Engineer: The target is a putative pre-16S rRNA nuclease from the Parcubacteria group: MRILGIDYGSKRIGLAISDEEGLLAFPYLTLETEQLKKERYNLLKEICKKESVEKIVIGLPISFSGKEEQQARDTRGFAQDLKEALNLPVEFENEVLTTELAKRHFKGMGYKHVKVKLDASAAAIILQSYLDKKR

The starting design is a 65-residue minibinder: DADAVFFQISNFIYEARHGEPYDIDELKEYAKQLKEMAKENPDDEQVKRRAERYLEYVEEILAKQ

Predicted starting complex, target first:
């Protein structure tokens, strides 16, 4: 079962994808949020068809403060829009500091990889956490 | 940090499998690192299992060279 992981942000959306067995998560792509919405999620539909995605996992910020509550509401709204646009199962994975963990992981790779792949790598952390729990 | 190493390797593997140019010597170094991580963490089932699975992908790519 191939699963797509998503790290939603107001400016950028990070994508990750699993292997066919659903064991490992890989960074995939970073998209601009406003452009994706303007195109009615067509690029994401195309990606899901191309990669034979059967399920989507979206990171959900843990809501113990007011700021995290707004991010969680925005993420839930995006998830509902995706569910309607893609007609695929959508699940949440609670996330804690995934962007900071991605930044720490990239310290050894060099500056050009960090800027291009930070959001996709955060999505891979989210997806890998989901996959590890299903085992 | 095992998670950081796995992260770097997952990026490398994905790009290599999708036709991006890569350094074969760097790939061989990842194979060595993965083998060492599996040995050094025999009681950590997740690290061991992930290292072995990543190694399968790395060895598959190397076999096509």
């Amino acid at each position: 079962m191939r699963i797509l992981g998503i790290d939603y942000g107001s400016k950028r959306i990070g994508l990750a994808i699993s292997d066919e067995e659903g064991l490992l998560a890989f960074p995939y792509l970073t998209l601009e949020t406003e452009q994706l919405k303007k195109e009615r999620y067509n690029l994401l539909k195309e990606i899901c068809k191309k990669e034979s995605v059967e399920k989507i996992v979206i990171g959900l910020p843990i809501s113990f403060s007011g700021k995290e509550e707004q991010q969680a509401r925005d993420t839930r709204g995006f998830a509902q829009d995706l569910k309607e646009a893609l007609n695929l199962p959508v699940e949440f994975e609670n996330e804690v500091l995934t962007t900071e963990l991605a930044k720490r992981h990239f310290k050894g790779m060099g500056y050009k990889h960090v800027k291009v792949k930070l959001d996709a790598s955060a999505a891979a952390i989210i997806l890998q956490s989901y996959l590890d729990k299903k085992r | 940090d095992a998670d950081a190493v796995f992260f770097q390797i997952s990026n490398f593997i994905y790009e290599a499998r999708h036709g991006e140019p890569y350094d074969i010597d760097e790939l061989k170094e990842y194979a060595k690192q993965l083998k060492e991580m599996a040995k050094e963490n025999p009681d950590d089932e997740q690290v061991k299992r992930r290292a072995e699975r990543y190694l399968e992908y790395v060895e598959e790519i190397l076999a096509k060279q």

What does the site look like?

Analyst: Target Leu23, Leu24 and Phe26 form a hydrophobic patch, flanked by acidic Asp19, Glu21 and Asp132. The binder's third helix covers it, while its first helix runs across Phe26 and reaches target His105, Ser121 and Ile125. All structures and binding effects here are computed predictions, not experimental findings. Each mutant is compared with the reference, the best design so far.

Engineer: Would D3S make the binder better?

Analyst: Probably not; predicted binding looks unchanged. In the first helix, aspartate and serine alike only graze target His105.

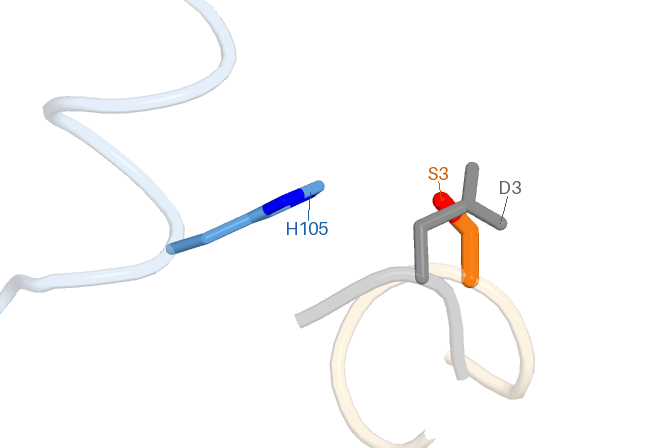
D3S beside target His105, with the old side chain gray, the new one orange and target residues blue. In every panel, a dashed line is a polar contact in that particular model; the discussion ignores those that don't recur across predictions.

Engineer: Is Q46H/R50K likely to strengthen binding?

Analyst: Yes, that is the prediction, and this becomes the reference. In the third helix, His46 adds a hydrogen bond to target Asp132 and contact with Arg135. Binder Lys50 trades target Gln128 for Leu23 and a salt bridge to Asp132. Elsewhere, binder Tyr14 gains target Val116, while binder Glu15 loses its bridge to Lys117. Engaging Asp132 plausibly helps, but the pair leaves individual credit open.

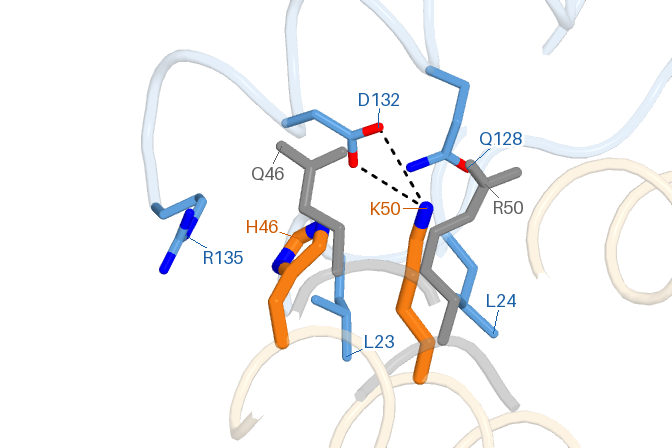
Q46H/R50K with target Leu23, Leu24, Gln128, Asp132 and Arg135.

Engineer: How would S10Y change the interaction with the target?

Analyst: It is predicted to weaken it greatly. Binder Ser10 lies against target Phe26, and with tyrosine the binder cannot be placed reliably. A bulky ring presumably has no room there.

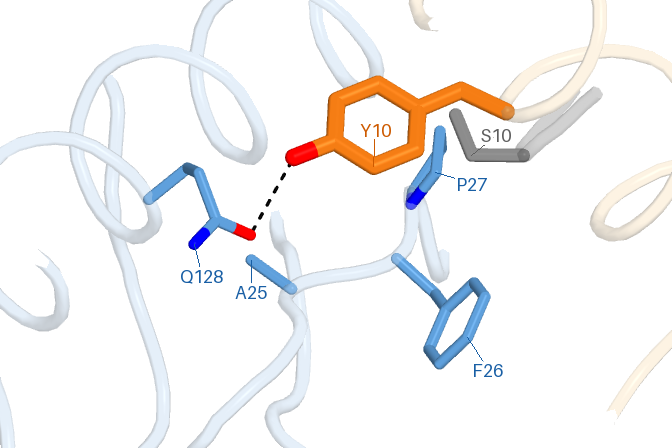
S10Y with target Ala25, Phe26, Pro27 and Gln128.

Engineer: In which direction does H46Y push binding?

Analyst: Upward in the model, so it joins the reference. Tyrosine keeps the hydrogen bond to target Asp132 and the contact with Arg135, and also reaches Leu23. The longer aromatic side chain seems to span the hydrophobic patch and its charged rim.

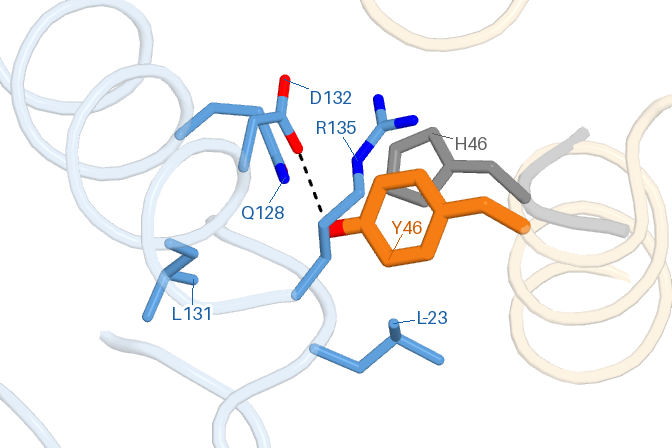
H46Y with target Leu23, Asp132 and Arg135.

Engineer: Would Y57H make the binder better?

Analyst: Probably not; modelled binding looks unchanged, so Tyr57 stays. The smaller ring in the third helix loses target Leu24 but still meets Phe26, which may be enough.

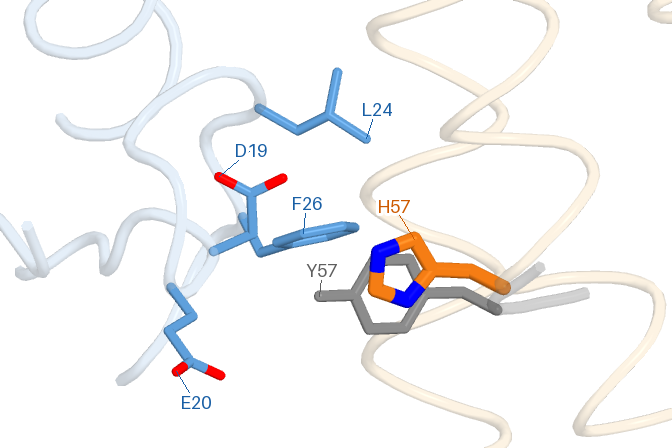
Y57H with target Asp19, Leu24 and Phe26.

Engineer: Is R53K likely to strengthen binding?

Analyst: No, it is predicted to be neutral, and Arg53 stays. Lysine loses the salt bridge to target Asp19 but still lies along Leu23 and Leu24, suggesting that this bridge is dispensable.

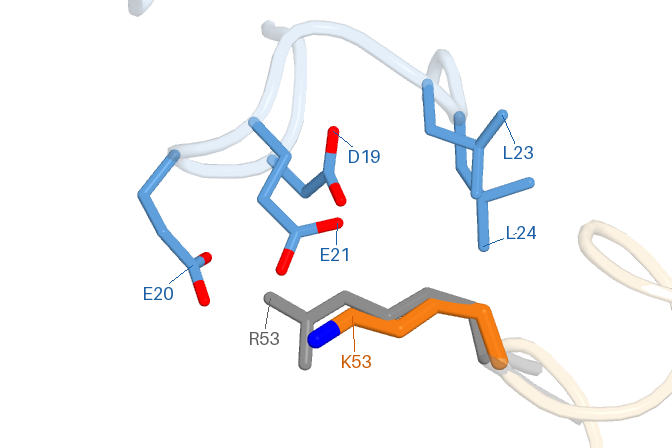
R53K with target Asp19, Glu21, Leu23 and Leu24.

Engineer: How would E20G change the interaction?

Analyst: No change is expected. Binder position 20 sits in a loop, where neither glutamate nor glycine makes lasting contact with the target.

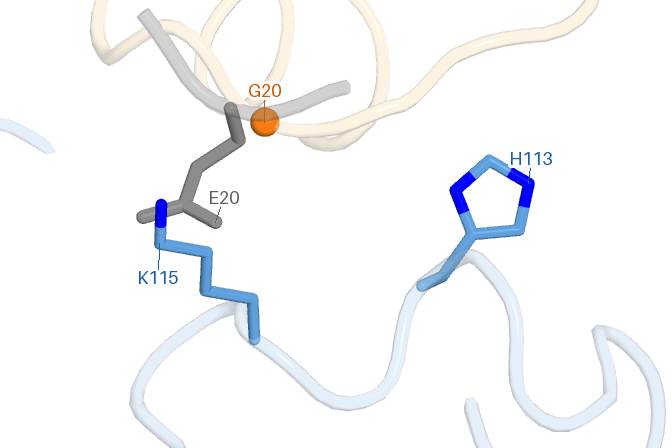
E20G with target His113 and Lys115.

Engineer: In which direction does F7Q push binding?

Analyst: Nowhere; the prediction stays put, and Phe7 remains. Its ring touches target Ala102, His105, Phe106, Ser121 and Ile125, whereas glutamine keeps only Ile125. Binder Ser10 also swaps its contact with target Phe26 for a hydrogen bond to the Ala25 backbone. The contacts don't readily explain why so much lost packing is tolerated.

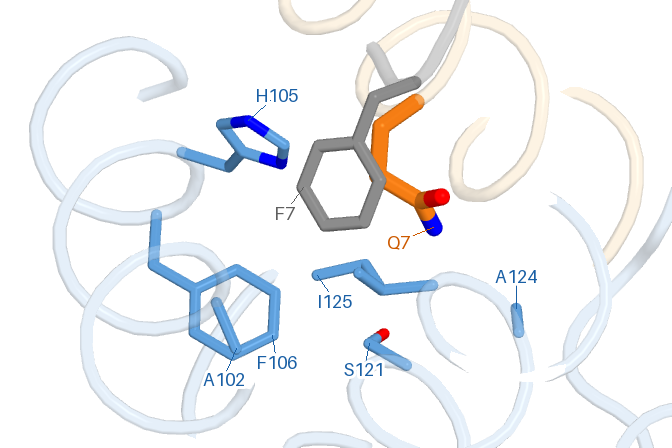
F7Q with target Ala102, His105, Phe106, Ser121 and Ile125.

Engineer: Would E20N make the binder better?

Analyst: Probably not; computed binding looks unchanged. Asparagine finds no stable partner on the target either, so the charge at this loop position appears unimportant.

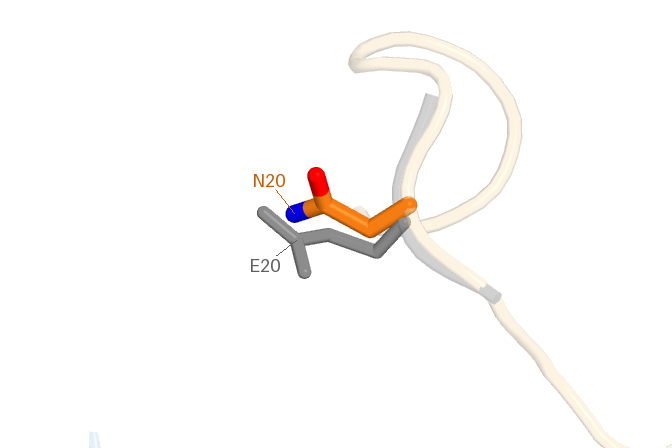
E20N, with the old binder laid onto the new pose and no target residue near enough to draw.

Engineer: Is Y46W/R49H likely to strengthen binding?

Analyst: No, it is predicted to weaken it. Tryptophan preserves tyrosine's contacts, including the hydrogen bond to target Asp132. Binder His49 still touches target Leu23 but lacks arginine's salt bridge to Glu21. A shorter, mostly uncharged side chain there could explain the drop, though tryptophan's bulk might also contribute.

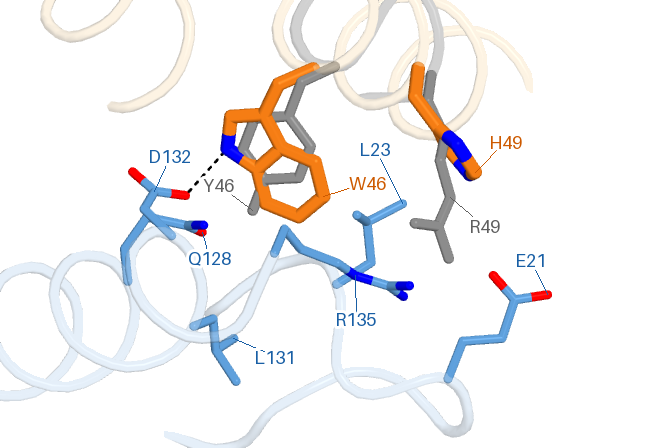
Y46W/R49H with target Glu21, Leu23, Asp132 and Arg135.

Engineer: How would I13V change the interaction?

Analyst: It would strengthen it, by the prediction, and valine enters the reference. Both side chains rest on target Phe26 from the first helix, so the contacts don't explain the gain. Perhaps the smaller one lets that helix settle more comfortably.

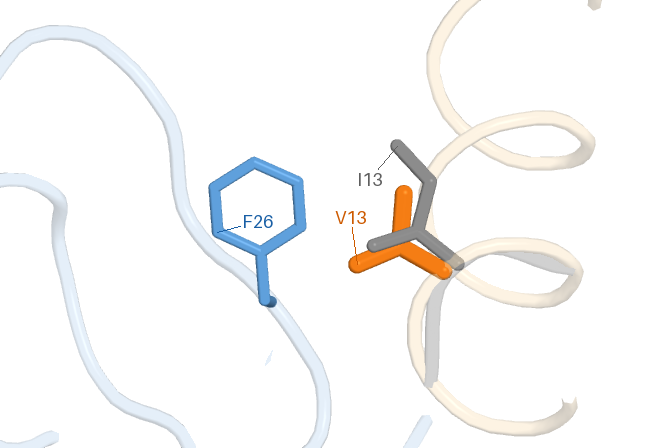
I13V with target Phe26.

Engineer: In which direction does H18Q/R53A push binding?

Analyst: Downward in the model. Binder position 18 loses its hydrogen bond to the target Tyr28 backbone, although binder Tyr14 picks one up. Binder Ala53 keeps target Leu24 but gives up Leu23 and the Asp19 bridge. Since lysine is tolerated without that bridge, lost packing, lost positive charge or the removal of His18 are likelier causes, and this mutant cannot separate them.

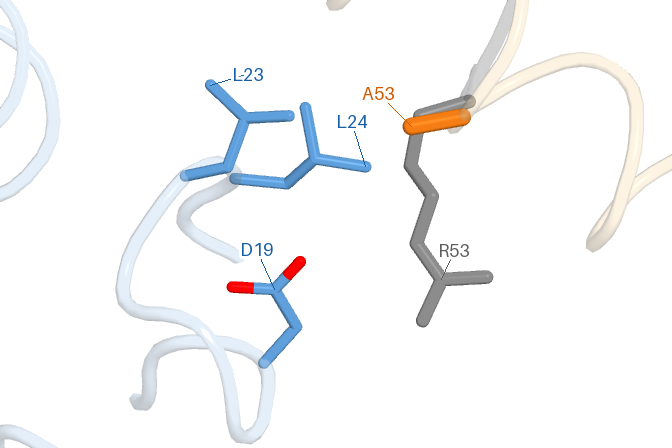
R53A with target Asp19, Leu23 and Leu24.

Engineer: Would H18N/Y54L make the binder better?

Analyst: Probably not; predicted binding looks worse. The hydrogen bond to target Tyr28 again passes from binder position 18 to Tyr14. Leucine at 54 touches target Leu24 and Phe26 as tyrosine does, but binder Tyr57 comes off Leu24. Either substitution could be responsible.

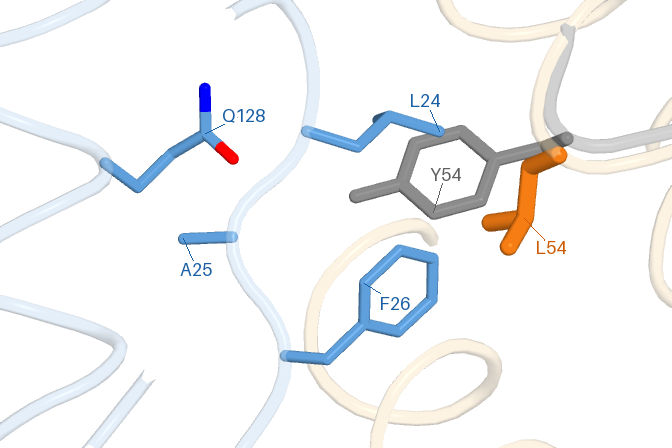
Y54L with target Leu24, Ala25, Phe26 and Gln128.

Engineer: Is Y54L alone likely to strengthen binding?

Analyst: No, it is expected to weaken it. Leucine retains target Leu24 and Phe26, yet binder His18, Arg49 and Tyr57 lose their links to target Tyr28, Glu21 and Leu24, respectively. New contacts, from binder Glu15 to the target Val116 backbone and binder Arg53 to target Asp19 and Glu20, apparently don't compensate. The tyrosine ring may set how the whole binder sits.

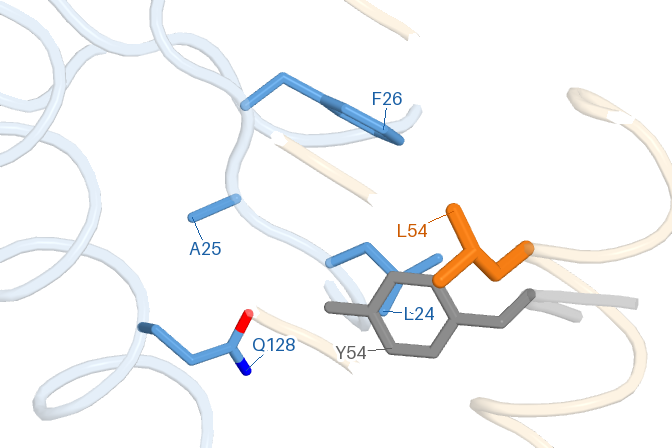
Y54L with target Leu24, Ala25, Phe26 and Gln128.

Engineer: How would Q8E change the interaction?

Analyst: It likely wouldn't change modelled binding, so Gln8 stays. Its hydrogen bond to target His105 gives way to contact with His113 and a hydrogen bond to the Lys115 backbone. Binder Asn11 also bonds to that backbone, and binder Ala4 meets target Phe106. This looks like an even exchange.

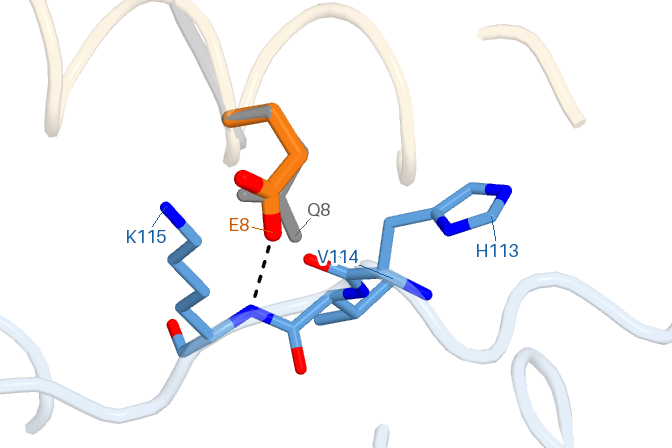
Q8E with target His113, Val114 and Lys115, the old binder laid onto the new pose.

Engineer: In which direction does K50R push binding?

Analyst: Downward, as computed, so Lys50 stays. Arginine keeps target Leu23, Leu24 and the Asp132 salt bridge, and even adds Gln128, so the contacts don't account for the loss. The reversal does show that lysine itself is preferred in this background.

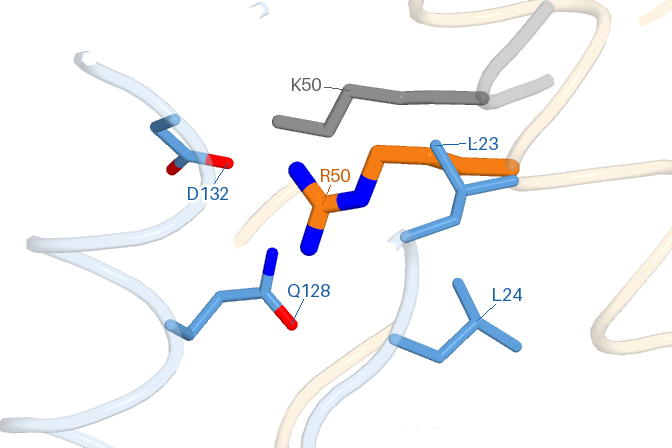
K50R with target Leu23, Leu24, Gln128 and Asp132.

Engineer: Which design comes out best overall?

Analyst: The one carrying I13V/Q46Y/R50K: DADAVFFQISNFVYEARHGEPYDIDELKEYAKQLKEMAKENPDDEYVKRKAERYLEYVEEILAKQ

It is predicted to bind far better than the starting design, with moderate confidence in the modelled interface.

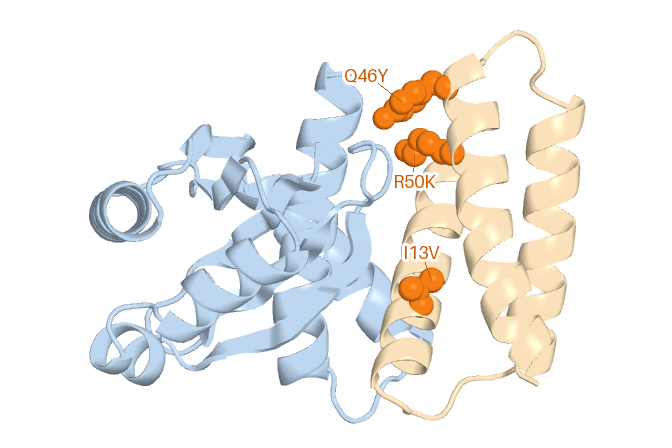
The final complex, with the target pale blue, the binder pale orange and side chains that differ from the start as orange spheres.

Engineer: What does this target want from a binder?

Analyst: The predictions favor covering target Leu23, Leu24 and Phe26 while pairing with the acids around them. In the binder's third helix, that means Tyr46 and Lys50 facing target Asp132, an aromatic Tyr54, and probably long, positive side chains at 49 and 53. In the first helix, they favor compact residues against target Phe26: serine at 10 and valine at 13. Binder His18 may help, but its contribution is never isolated. Binder positions 3, 7, 8, 20 and 57 tolerate the substitutions tried, without gain.

The predictions argue against tyrosine at 10 above all, and against leucine at 54 and arginine at 50. Shortening and neutralizing 49 or 53 also looks risky, though that evidence comes only from paired substitutions.